A nanobody against a yeast ferroxidase

How does a binder grip a surface where greasy side chains, exposed backbone and positive charges lie side by side? This site on a Saccharomycetaceae ferroxidase poses that problem: it spans several strands, a loop from S76 to G80 and a nearby helix.

All structures and outcomes here come from computation, not experiment. Each step is compared with the parent sequence, the best design so far, and numbering is sequential along each chain, with no antibody scheme.

Target: MRAPPELAQLTPQAYHKQADEFLNDLLDRLEALGDERPDIIADSEYSQGVLTLSVPALGTYVINKQPPNKQIWLSSPVSGPNRYDLIDGEWVSLRDGSRLMAVLSRELGRALDNPDYAL

Starting nanobody: QVQLQESGGGLVQAGGSLRLSCAASGSTSSINYMGWYRQAPGKEREQVAGINNIGYTYYADSVKGRFTISRDNDTVYLQMNSLKPEDTAVYYCAAFDLSLFLAGDGFAYWGQGTQVTVSS

Predicted starting complex, target first:
């Protein structure tokens, strides 16, 4: 699937704002989960465009900004690498149509033994 | 560097089975995720299955219950059962070092692919 035309018009400034807002919001949710379930989330940190998430039962996630492509990239110890574009306010994989937040919710749900888990 | 060699593709009738193998060689110590991907004519390449170093597996919804990924050292396998014509594609093995922040096509190793054709 090719990127929609609106992705070609995203400015670097808007990209950084949207990506940082998403990753900071994600970090807040992961920290809340880690406070509630420290057995599941060992550590989460967002620094200089890179979010790292340590989940002992699954492995380590790396979720980072990719400014040249205006993307967010995921290295999941469960589903492997994927790339996400900003489409209508959501970070979406053009490879498989998945939403980044949904992928993370589903995979963490496996560790939580909760198939309905949502971040 | 890492070299990947796929084998086991071919022609099979619907309902049949195939087992794909992918042997990794070279500097494999940093590889911590391996997977199978496929590309049908006119479609984007899609992930079929994946496996990490601790044995966690991933499957696309379209193949769950029919395909099984497994790993023995530096060889990864894909057992494909109950094959359907829509499974027809070139299947690629891939290997990744997920510890790199810039994971992408340039940091992945890919095999040359093996054709799987499922006839009705």
């Amino acid at each position: 699937m090719r990127a929609p035309p609106e992705l070609a018009q995203l400015t670097p400034q808007a990209y950084h704002k949207q990506a940082d807002e998403f990753l900071n919001d994600l970090l807040d949710r992961l920290e809340a989960l880690g406070d509630e379930r420290p057995d599941i989330i060992a550590d989460s940190e967002y620094s200089q465009g890179v979010l790292t998430l340590s989940v002992p039962a699954l492995g380590t996630y790396v979720i980072n900004k990719q400014p040249p492509n205006k993307q967010i990239w995921l290295s999941s110890p469960v589903s492997g690498p994927n790339r996400y574009d900003l489409i209508d306010g959501e970070w979406v994989s053009l490879r498989d149509g998945s939403r980044l937040m949904a992928v993370l919710s589903r995979e963490l749900g496996r560790a939580l033994d909760n198939p309905d888990y949502a971040l | 560097q890492v070299q990947l060699q796929e084998s086991g593709g071919g022609l099979v009738q619907a309902g049949g089975s195939l087992r794909l193998s992918c042997a990794a060689s070279g500097s494999t110590s940093s590889i911590n995720y391996m997977g199978w991907y496929r590309q049908a004519p006119g479609k984007e390449r899609e992930q079929v299955a994946g496996i990490n170093n601790i044995g966690y597996t991933y499957y696309a919804d379209s193949v769950k219950g029919r395909f099984t990924i497994s790993r023995d050292n530096d060889t990864v396998y894909l057992q494909m059962n109950s094959l359907k014509p829509e499974d027809t594609a070139v299947y690629y093995c891939a290997a990744f070092d997920l510890s790199l922040f810039l994971a992408g096509d340039g940091f992945a190793y890919w095999g040359q692919g093996t054709q799987v054709t499922v006839s009705s």

What does Y56E do in CDR2, where the binder's tyrosine lies against target L58 and R110? The mutant is predicted to bind more tightly and becomes the parent sequence. Glutamate still touches L58 and forms a salt bridge with R110, so it probably gains by replacing a bulky ring with a complementary charge.

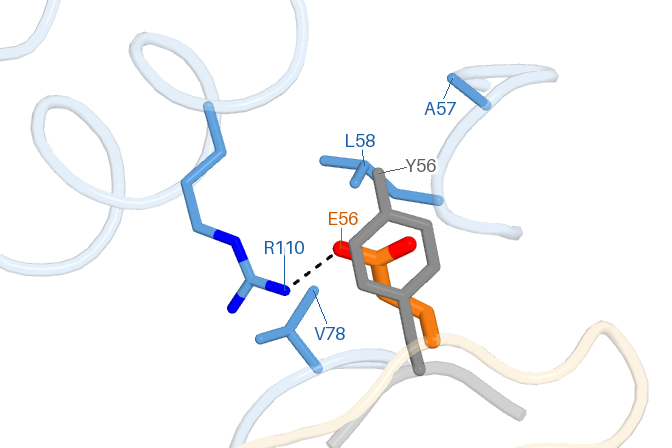
Y56E near target A57, L58, V78 and R110, with the old side chain gray, the new one orange and target residues blue. The close-ups each come from a single predicted structure, whose polar contacts are dashed; a bond that most other predictions lack is treated as absent in the text.

How does Y33W+L102F fare? In CDR1, Y33 covers target P77 to G80 and hydrogen-bonds to the backbone of V78 and G80; in CDR3, L102 rests on target V50, V62 and N64. Predicted affinity is far lower. No reliable binding geometry emerges, and either larger side chain could be responsible.

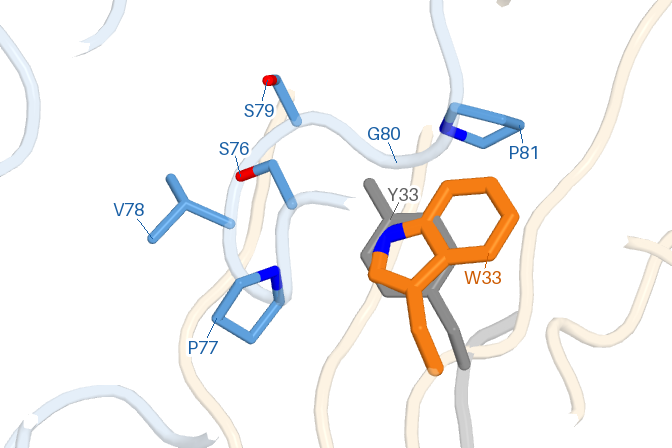
Y33W beside target S76 through P81.

What about Y58T, at the CDR2 tyrosine that meets target V78 and S79? It is predicted to be deleterious. Threonine keeps both neighbors, but the binder's F101 loses target P81. A broad ring here may help seat the whole nanobody.

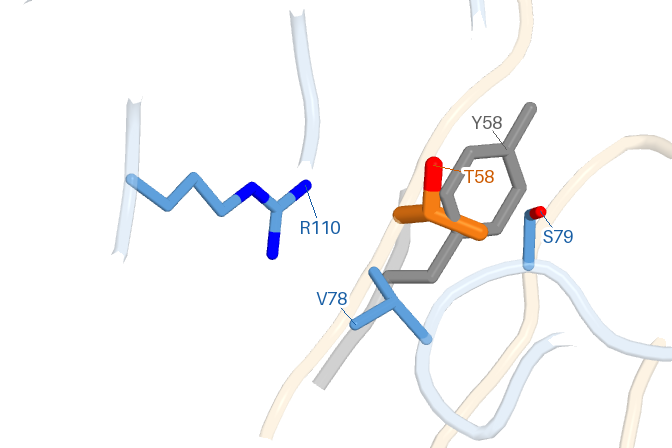
Y58T with target V78, S79 and R110.

What follows from E56D+L98Y? E56 pairs with target R110 and touches L58, while L98 in CDR3 only grazes target S75, S76, P77 and P81. The pair is predicted to bind much more weakly. The model finds no dependable placement, so we cannot separate the shorter acid from the larger ring.

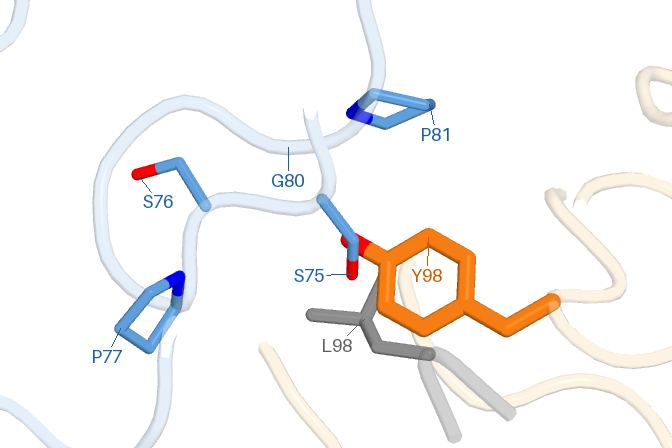
L98Y near target S75, S76, P77, G80 and P81.

How does the interface respond to Y33S, which keeps a hydroxyl but removes the ring lying along target P77 to G80? Predicted affinity falls sharply, and the complex has no trustworthy arrangement. Serine presumably is too short to cover the loop and reach its backbone as tyrosine does.

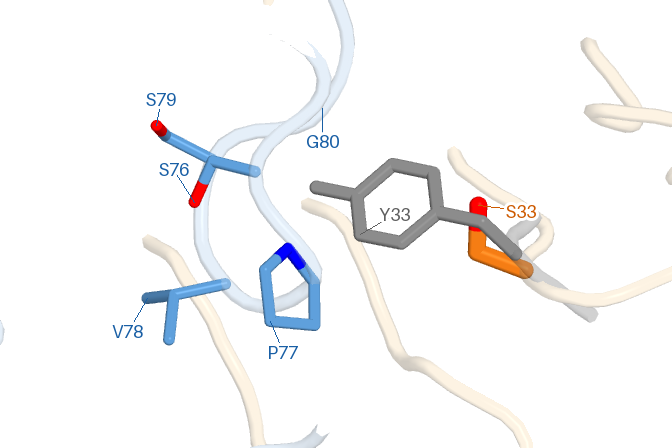
Y33S, laid onto the earlier design's pose, beside target S76 through G80.

Where does Y58F+L102Q take us, given that Y58 touches target V78 and S79, and L102 touches target V50, V62 and N64? The combination is predicted to be beneficial, and both mutations are carried forward. F58 keeps the tyrosine's partners, while Q102 meets N64 and hydrogen-bonds through its backbone to target Q66. Binder L98 also gains target P81, and F101 gains N82 and R83. CDR3 may be settling more closely, though neither mutation can claim the credit alone.

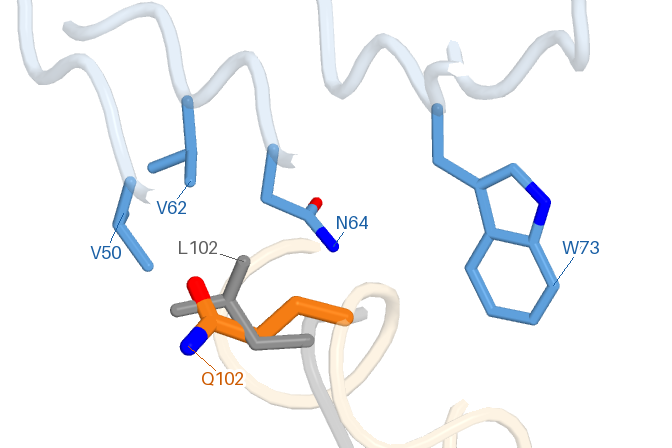
L102Q with target V50, V62, N64 and W73.

What does E56D do by itself, at the glutamate that touches target L58 and pairs with R110? It is predicted to be strongly deleterious. Aspartate only brushes target A57, L58 and R110. Binder N52 and I54 lose L58 and F101 loses N82, although F107 picks up P81. The charge is unchanged, so the missing methylene probably costs both reach and packing.

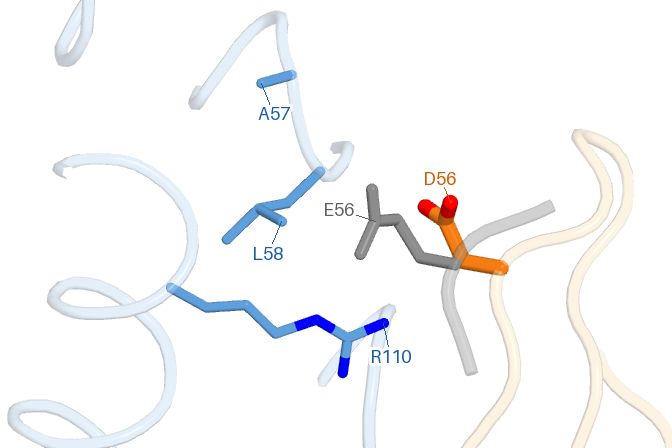
E56D near target A57, L58 and R110.

And L98V, where leucine now lies on target P81 and hydrogen-bonds through its backbone to S75? This mutant is predicted to bind far more weakly. Valine touches S75 but not P81; binder F101 loses N82 and R83, and Q102 its bond to Q66. Leucine's length and shape may support the rest of CDR3.

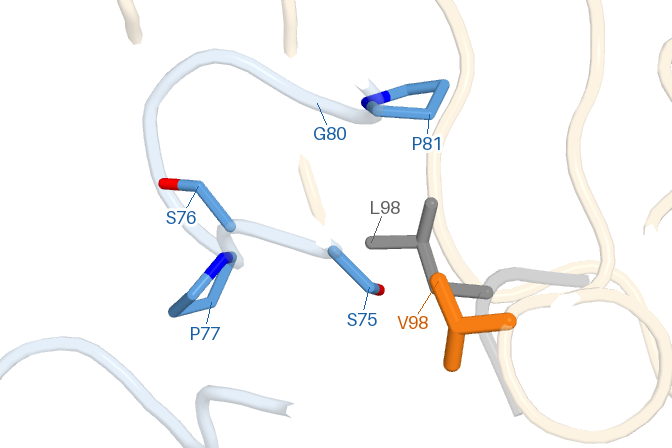
L98V with target S75, S76, P77, G80 and P81.

What happens with F96V, at the CDR3 phenylalanine resting on target P81? Predicted affinity is much lower, and no convincing complex forms. Aromatic rings stack well on proline, and valine likely cannot fill that space.

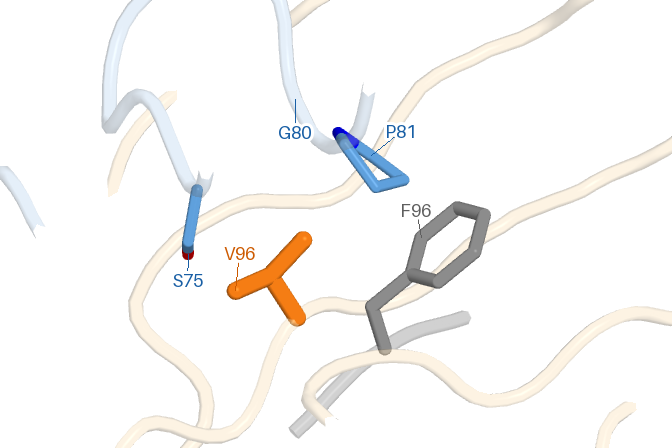
F96V near target S75, G80 and P81.

How does E56I compare, replacing the acid that touches target L58 and pairs with R110? Predicted affinity is higher, and isoleucine enters the parent sequence. It sits against target L58 and V78. The salt bridge is gone, as is the backbone bond from binder L98 to S75, which suggests that covering this hydrophobic patch is worth more than an exposed ion pair.

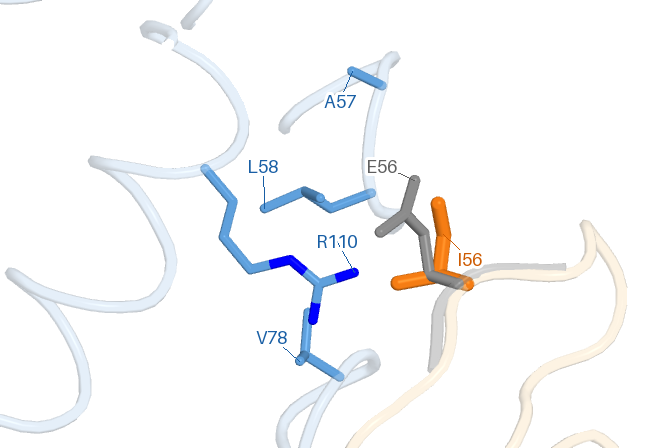
E56I beside target A57, L58, V78 and R110.

What of I56W, which puts a larger hydrophobe where isoleucine meets target L58 and V78? The step is predicted to be very deleterious. Tryptophan touches target A57, L58 and R110 and hydrogen-bonds to the A57 backbone, but leaves V78. Its ring system seems to fit the patch poorly.

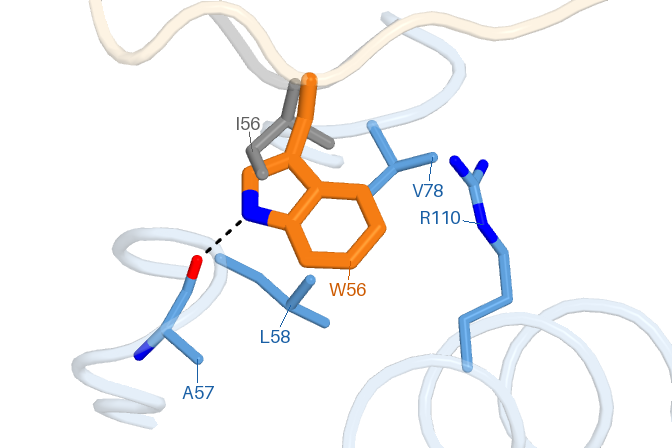
I56W with target A57, L58, V78 and R110.

What does G104D bring to CDR3, where glycine just skims target W73 and R83? It is predicted to be about neutral, and glycine stays. Aspartate lies against W73 and forms a salt bridge with R83, while binder F107 gains P81. The cost of stripping water from the charges may cancel these gains.

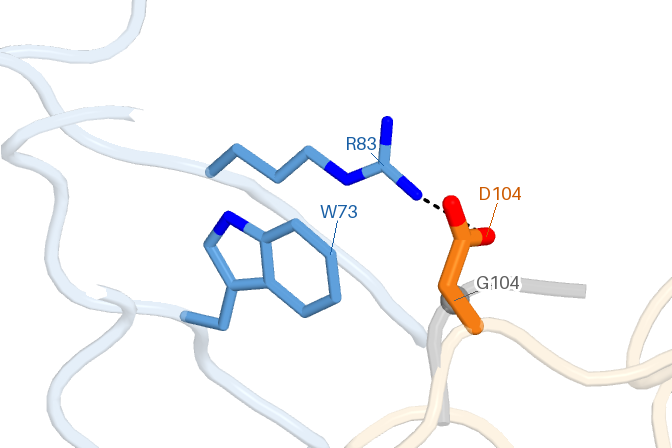
G104D near target W73 and R83.

How about I56L+F101L? I56 contacts target L58 and V78, and F101 in CDR3 spreads over target W73, L74, S75, P81, N82 and R83. The double mutant is predicted to bind more weakly. L56 keeps the same partners, but L101 makes only faint contact with target V50, V62, N64, W73 and S75, and binder L98 shifts from P81 to S75. The lost ring is the likelier cause, though this step does not isolate it.

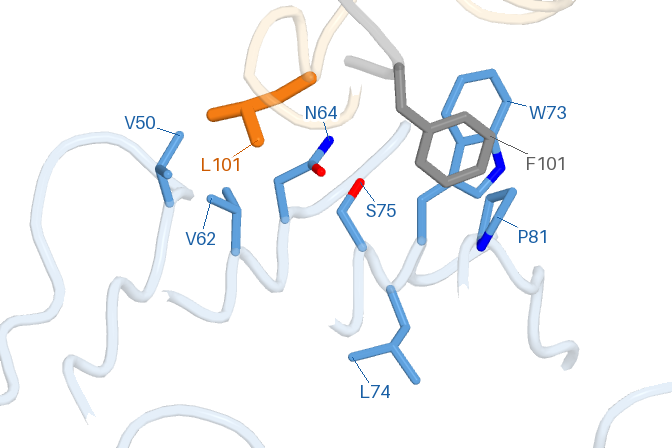
F101L among target V50, V62, N64, W73, L74, S75 and P81.

What does I56Y give, restoring the original residue where isoleucine touches target L58 and V78? Predicted affinity drops steeply. Tyrosine keeps both partners and adds packing and a hydrogen bond with target R110, and binder D61 pairs with target R106. These contacts do not explain the loss, though tryptophan's result also points to a poor fit for large rings.

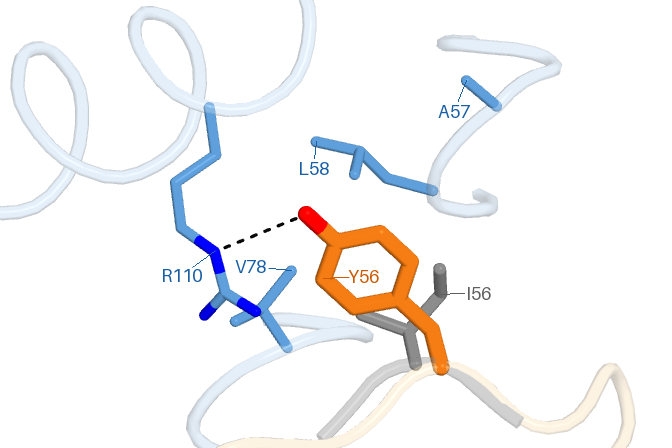
I56Y beside target A57, L58, V78 and R110.

What comes of L98P+Q102A, when L98 rests on target P81 and Q102 touches target V62 and bonds through its backbone to Q66? Binding is predicted to be far weaker. P98 holds no lasting contact, A102 scarcely reaches Q66, and binder F101 loses N82 and R83. Proline may distort CDR3, or alanine may leave it unsupported.

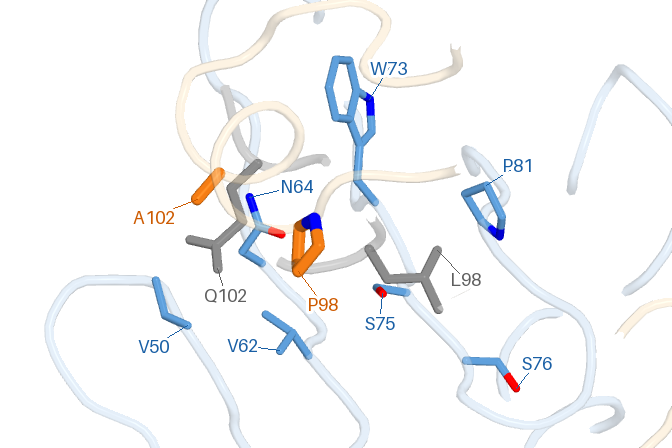
L98P and Q102A with target V50, V62, N64, W73, S75, S76 and P81.

How does I56R behave, placing a positive charge where isoleucine meets target L58 and V78? It is predicted to be deleterious. Arginine touches L58 and hydrogen-bonds to the target's A57 backbone but gives up V78. Binder D61 pairs with target R106, while Q102 loses its bond to Q66. Poorer coverage of the patch and repulsion from target R110 may both contribute.

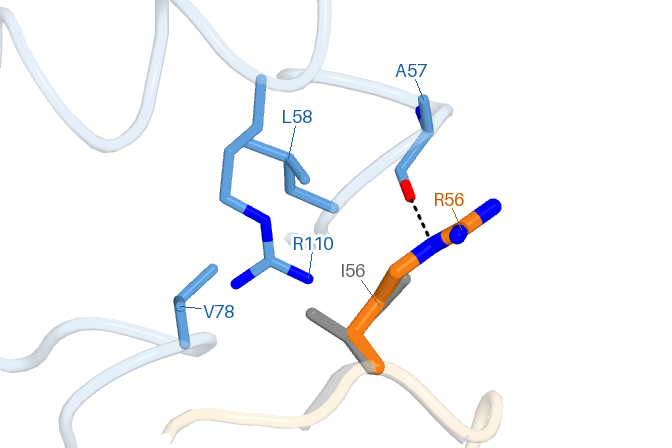
I56R near target A57, L58, V78 and R110.

The best design overall carries Y56I+Y58F+L102Q. It is predicted to bind far more tightly than the starting nanobody, with a confidently modelled interface.

Final nanobody: QVQLQESGGGLVQAGGSLRLSCAASGSTSSINYMGWYRQAPGKEREQVAGINNIGITFYADSVKGRFTISRDNDTVYLQMNSLKPEDTAVYYCAAFDLSLFQAGDGFAYWGQGTQVTVSS

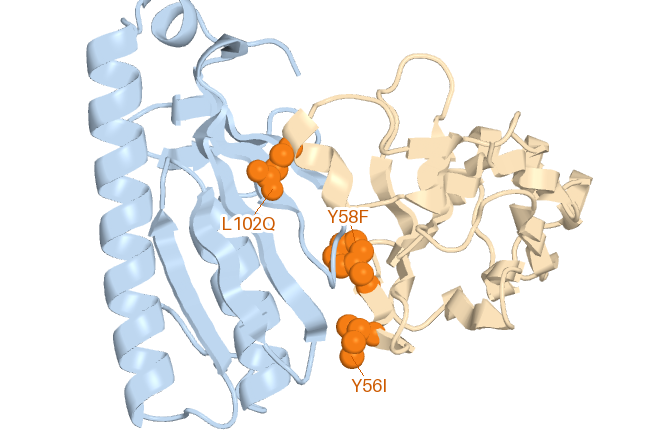
The whole final complex, with the target pale blue, the binder pale orange and the side chains that differ from the start as orange spheres.

So what does this target want? The predictions favor tyrosine at binder position 33, covering the target's P77 to G80 loop and bonding to its backbone. Binder Q47, N52 and T57 also hydrogen-bond to the target, but were never varied. Around target P81, the predictions favor phenylalanine at binder position 96, leucine at 98 and probably phenylalanine at 101.

At binder position 56 they favor a compact hydrophobe, isoleucine, against target L58 and V78, with glutamate next. Position 58 appears to need an aromatic ring, and glutamine at 102 is favored in company with F58. They argue against aspartate, arginine or large rings at 56, and against shrinking the side chains at 33, 58, 96 and 98. An added salt bridge or hydrogen bond does not by itself promise higher predicted affinity.